# Substitutions in a minibinder against a Clostridiaceae single-stranded DNA-binding protein

Target, single-stranded DNA-binding protein from Clostridiaceae: MNKVLLIGRIVKTPELRHTTEKNIPYLKFILAVDREFKNINKDKETDFIQIALWGRIAESLVEHLEKGRLINVIGRLKVGSYEIQEGERKYYAEIIAEQINFLDFKKEEKTN

Starting minibinder: GSEEAETNRALKKFFFSDDEELDRVFMSGEGLKALRELKKLARKNGYSEKEVKIIEDFYINVMAPEILAELNQ

All structures and binding effects described here were computed, and none was measured.

Variant 1. N8→T + M27→Q + A64→M was predicted to bind more weakly than the starting design. Binder N8 had hydrogen-bonded to the backbone of target T46, M27 had rested against target K12, T13 and P14, and A64 had no steady partner. The variant could not be placed reliably, so the loss could not be traced to any one substitution.

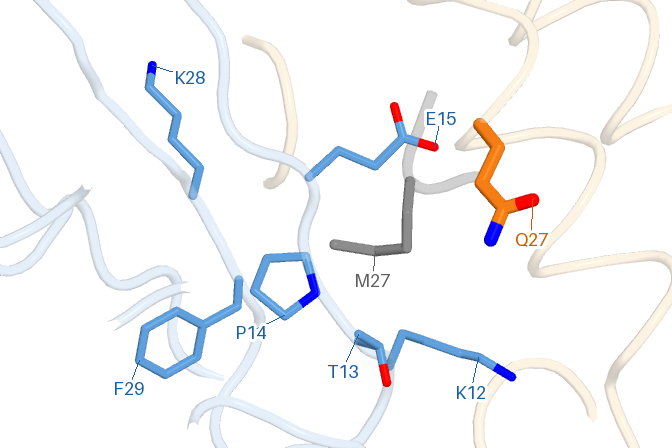
M27→Q laid onto the earlier pose near target K12, T13 and P14, with the old side chain gray, the new one orange and target residues blue. Only one of the repeated predictions is pictured each time, with dashes for its possible hydrogen bonds; some don't hold up in repeat predictions, and the text doesn't count them.

Variant 2. With N8→Q + K12→F + E66→Y, computed binding went down. In helix 1, binder K12 had lain against target F48 and hydrogen-bonded to the backbone of K44, a bond that a phenylalanine side chain cannot make. That may have mattered, but the pose was uncertain and the other substitutions could have contributed.

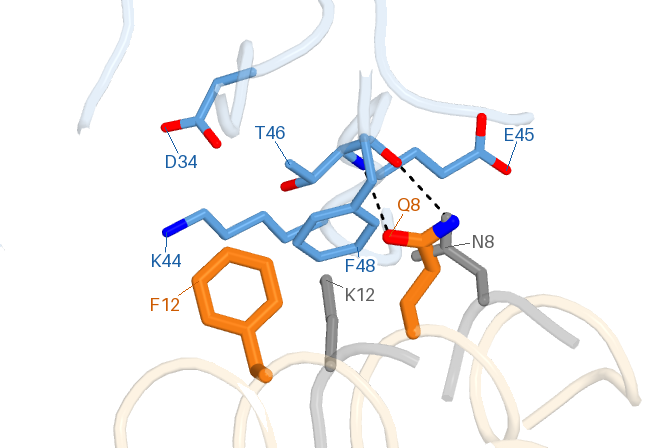
N8→Q + K12→F beside target K44, E45, T46 and F48.

Variant 3. F15→R + N61→W + L68→Y left predicted affinity about the same. Binder F15 had nestled among target V11, K12, I30 and F48. Arginine kept V11 and F48 and reached A32, but sat near the like charge of target R9. In helix 4, W61 and Y68 both leaned on target Y82, while binder S17 gained hydrogen bonds to target K12. Gains and losses may have cancelled.

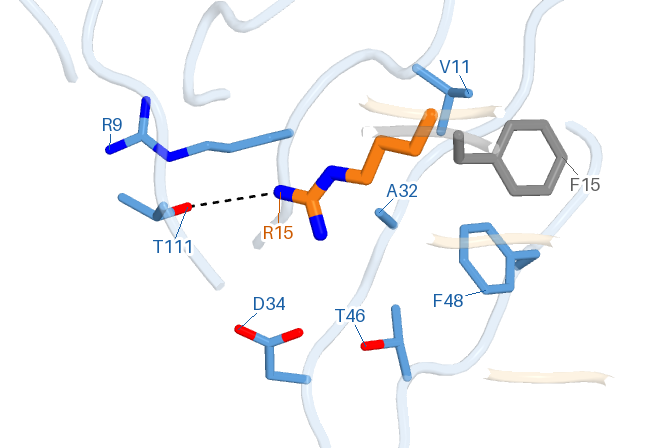
F15→R among target R9, V11, A32 and F48.

Variant 4. E66→A made no appreciable difference to computed binding. Neither side chain held a steady contact with the target, which suggested that this helix 4 glutamate contributed little in the starting design.

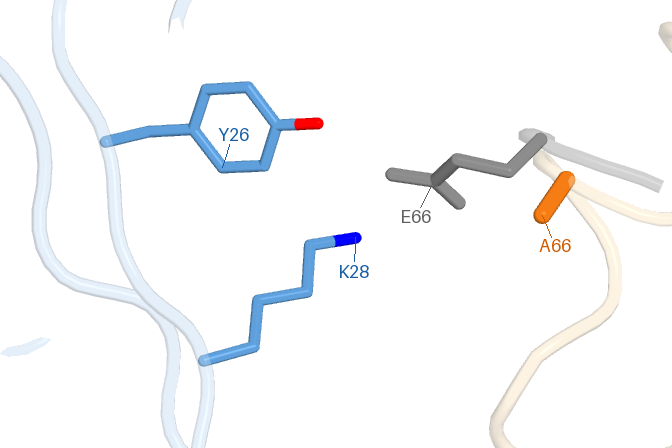
E66→A near target Y26 and K28.

Variant 5. F14→Q was predicted to bind much more weakly, and no dependable complex emerged. Binder F14 had hydrogen-bonded to target K12 through its backbone, which glutamine could also do, so that contact did not explain the loss. The ring may have helped hold helix 1 in place within the binder.

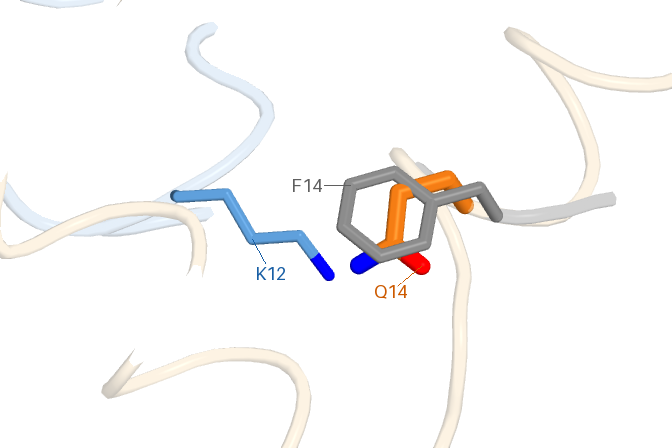
F14→Q laid onto the earlier pose beside target K12.

Variant 6. Predicted affinity decreased with D23→S + S28→D + E30→Y. Binder D23, in helix 2, had formed salt bridges with target K12 and K67. The backbone of S28 had bonded to target R17, and E30 had no regular contact. Removing the acid between the lysines was a plausible cause, although the placement was uncertain and no substitution was isolated.

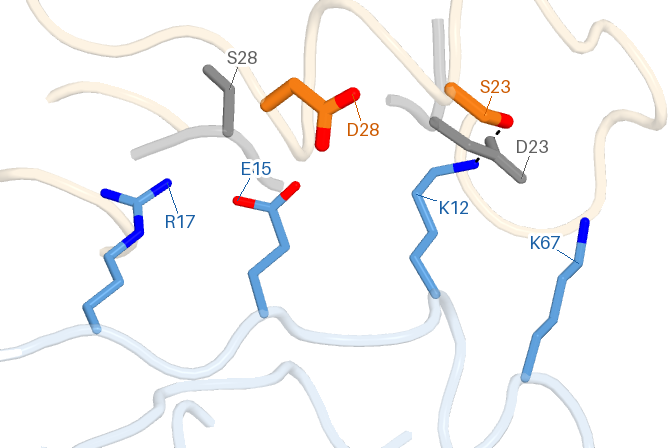
D23→S + S28→D with target K12, E15, R17 and K67.

Variant 7. F26→M sent computed binding sharply down and left the binder without a well-defined position. Binder F26 had only grazed target I30, too little to account for such a drop. Its rigid ring may have supported helix 2 in a way that flexible methionine could not.

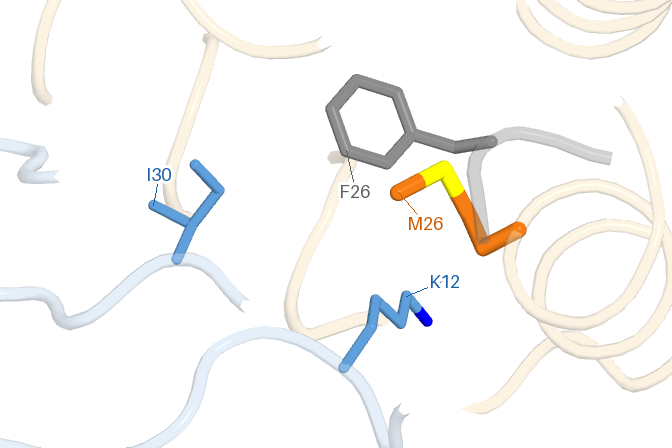
F26→M near target K12 and I30.

Variant 8. For F58→W, predicted binding was essentially unchanged. The larger ring in helix 4 covered target I30 and F48 as phenylalanine had, while binder F15 lost touch with target K12. This hydrophobic patch seemed to accept either aromatic residue without rewarding extra bulk.

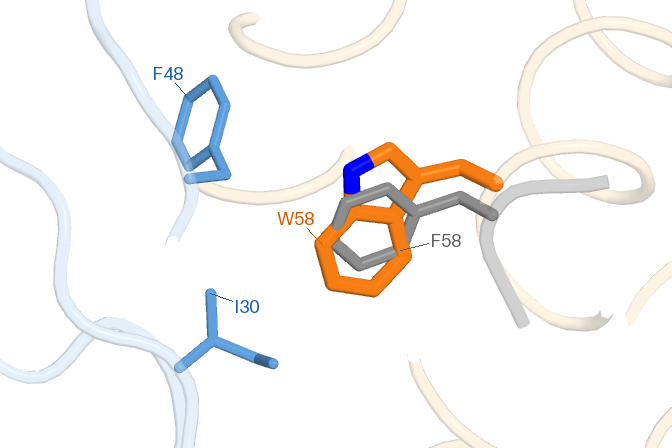
F58→W against target I30 and F48.

Variant 9. F15→E made predicted binding far weaker, with no trustworthy pose. A short, charged side chain replaced the binder ring that had lain against target V11, I30 and F48, and burying a carboxylate there would probably be costly. The arginine of variant 3 had a longer nonpolar stem, and possibly help from its companion substitutions.

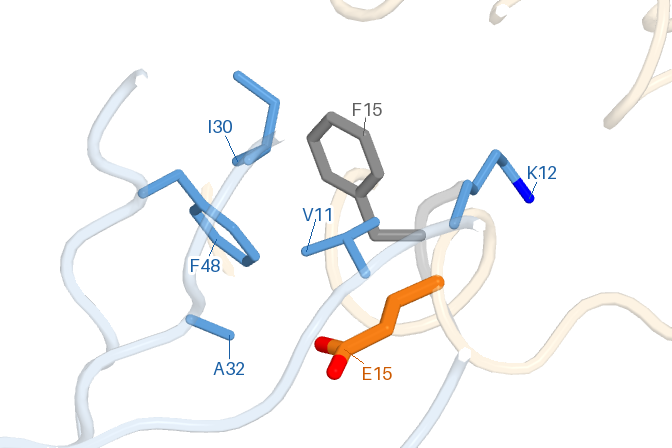
F15→E among target V11, K12, I30, A32 and F48.

Variant 10. F15→I was predicted to bind more weakly, though the drop was smaller than with glutamate. Its placement was also unresolved. Hydrophobicity alone seemed insufficient at this binder position, where a short, branched side chain may not span the distance between target V11 and F48 as phenylalanine and arginine did.

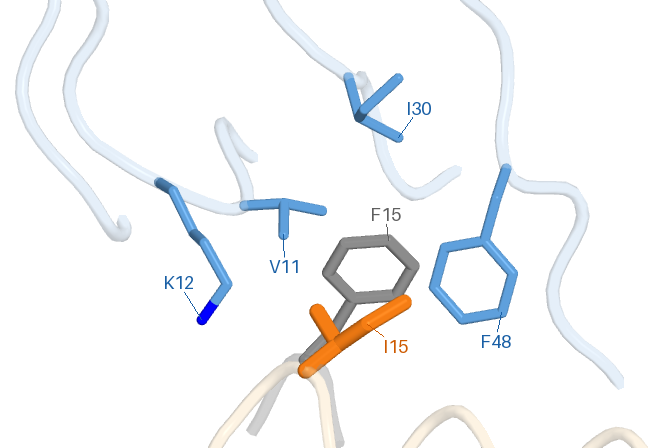
F15→I among target V11, K12, I30 and F48.

Variant 11. With V62→F, predicted affinity increased. Binder V62, in helix 4, had only brushed target I30 and Q50, whereas phenylalanine settled against both and extended to K28 and F29. The ring probably filled space over the target's strands that valine had left open. This variant replaced the starting sequence as the working design.

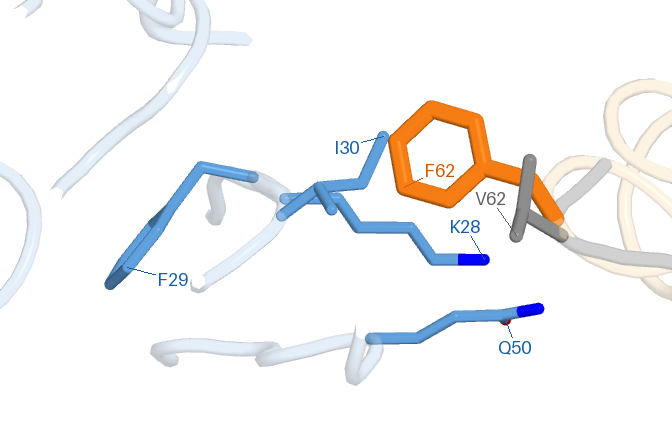
V62→F against target K28, F29, I30 and Q50.

Variant 12. N8→Q left computed binding about level with the working design. Binder Q8 kept the hydrogen bond to the backbone of target T46 and added close contact with E45 and T46. Either amide appeared adequate, and the substitution was not retained at this step.

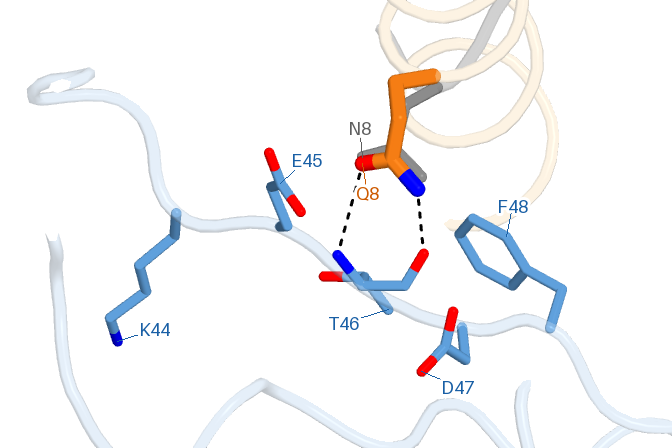
N8→Q beside target E45 and T46.

Variant 13. N8→Q + E30→D + M63→W was predicted to bind much more tightly. Binder M63 had no steady contact, but tryptophan lay against target R17 and K28, whose long, cationic side chains suit an aromatic face. Binder N61 also gained hydrogen bonds to target Q50 and the backbone of Y91. Since Q8 had been neutral alone and D30 stayed clear of the target, W63 was the likeliest contributor, though it was not tested separately. All three substitutions entered the working design.

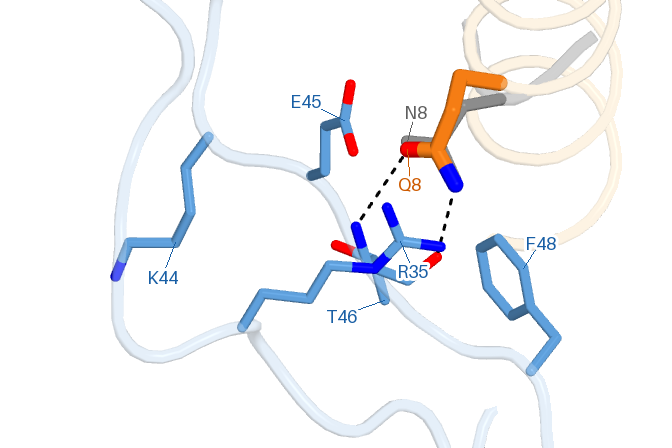
N8→Q near target K44, E45 and T46.

Variant 14. Predicted affinity held steady with S28→G. This binder loop position bonded to target R17 through its backbone, so glycine preserved the interaction, and neighboring G29 added a similar bond. The serine side chain appeared dispensable, but the working design kept it.

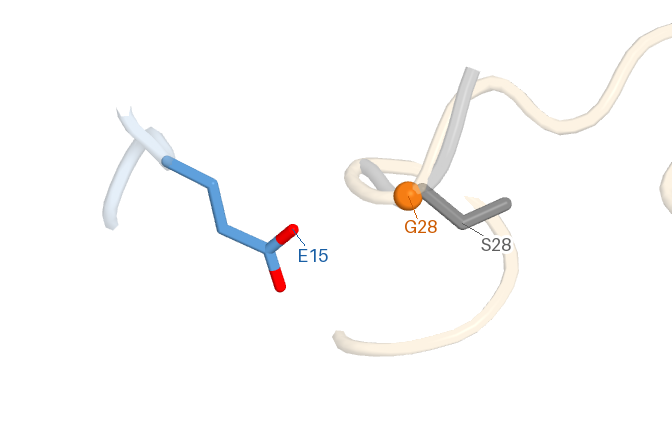
S28→G near target E15.

Variant 15. A42→L had no clear effect on computed binding. The position lay in binder helix 3, away from the target, and leucine found no more of a partner than alanine had.

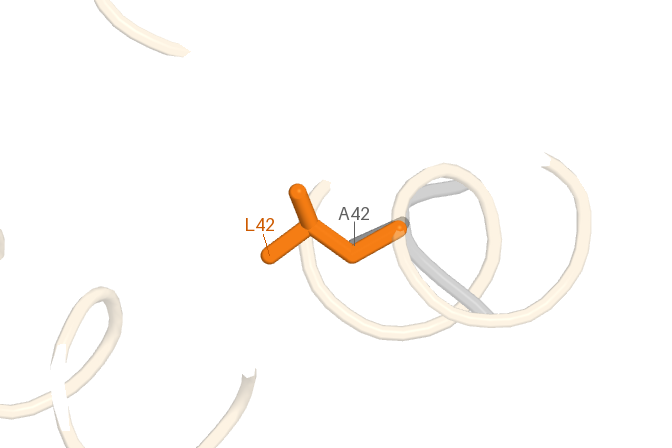
A42→L, with no target residue close enough to be drawn.

Variant 16. G29→W made predicted binding stronger and joined the working design. Binder G29 had scarcely met target R17, whereas W29 took over the backbone hydrogen bond to it from S28. Binder S17 gained a backbone bond to target K12, and M27 reached target F29. The contacts gave no direct role to the new ring, so it may have acted by settling the loop.

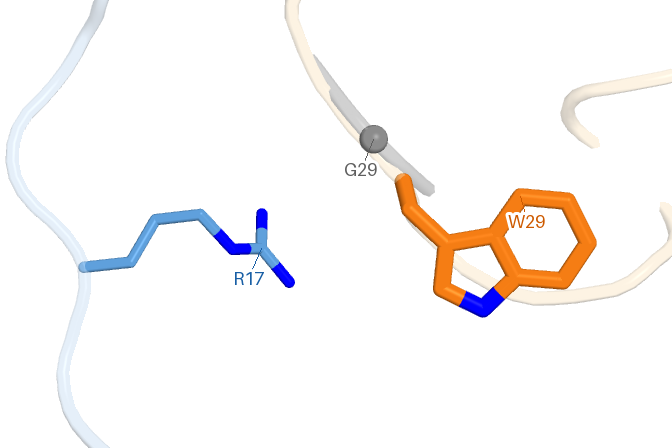
G29→W beside target R17.

Variant 17. Computed binding fell steeply with Q8→E + W29→G + W63→Y. Binder E8 still bonded to the backbone of target T46, but brought an acid next to target E45. G29 gave up the bond to target R17, and Y63 only skimmed R17 and K28. Binder N61 also lost its bond to target Y91, and F16 its contact with V11. Reversing the previous gain probably explained part of the loss, with the smaller ring at 63 a likely further cause.

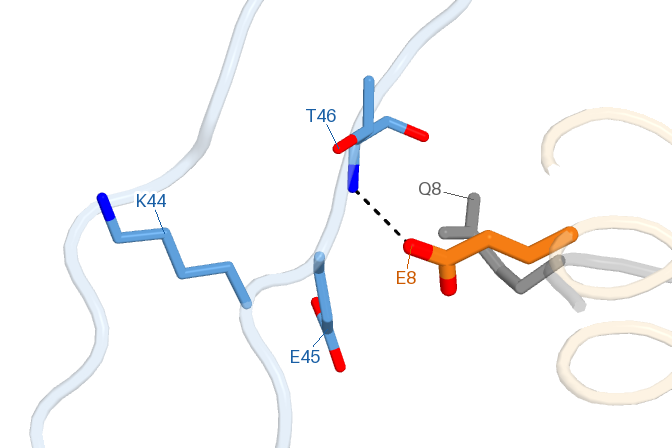
Q8→E near target K44, E45 and T46.

Variant 18. D18→F + D23→Y + L68→R was predicted to bind far more weakly. Replacing the binder's aspartates removed salt bridges from D18 to target K67 and from D23 to target K12, and binder F14 and F15 lost their hold on that K12. R68 kept contact with target Y82 and added Y92 and a hydrogen bond to the backbone of S81, while binder E4 paired with target R35. These gains apparently could not offset the disruption around the lysines, though no substitution was isolated.

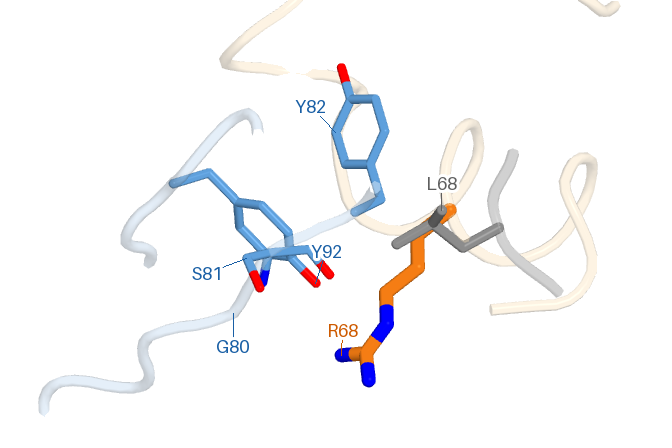
L68→R with target G80, S81, Y82 and Y92.

The best design overall was variant 16, which carried N8→Q + G29→W + E30→D + V62→F + M63→W. It was predicted to bind much more tightly than the starting design, with a confidently modelled interface.

Final minibinder: GSEEAETQRALKKFFFSDDEELDRVFMSWDGLKALRELKKLARKNGYSEKEVKIIEDFYINFWAPEILAELNQ

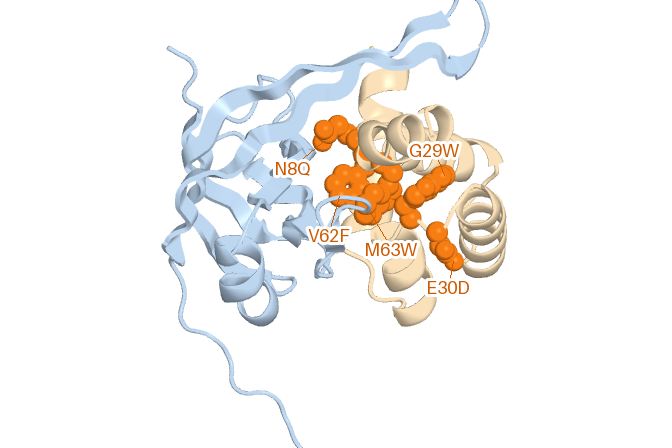
The final complex, with the target pale blue, the binder pale orange and the side chains that differ from the start as orange spheres.

The predictions favored aromatic coverage of the target's hydrophobic patch at V11, I30, A32 and F48, supplied by binder F15, F16 and F58 with help from L11. They also favored large rings in helix 4, with phenylalanine at 62 over target K28, F29, I30 and Q50, and probably tryptophan at 63 against R17 and K28. Tryptophan was preferred to glycine at binder position 29, and F14 and F26 mattered more than their modest contacts suggested.

Around this core, the models favored acids at binder positions 18 and 23 facing target K67 and K12, and accepted either amide at 8 for the backbone of T46. Binder N61 bonded to target Q50, Y82 and Y91, while nonpolar I60, A64, P65 and L68 covered Y82 and Y92. Binder E66, dispensable at the start, ended up paired with target K28 and Y26 but was not retested.

The changes to avoid, on these predictions, were glutamate or isoleucine at binder position 15, loss of the rings at 14 or 26 and, less certainly, removal of the acids facing the target's lysines. Extra bulk at 58 or at the distant position 42 brought no predicted gain.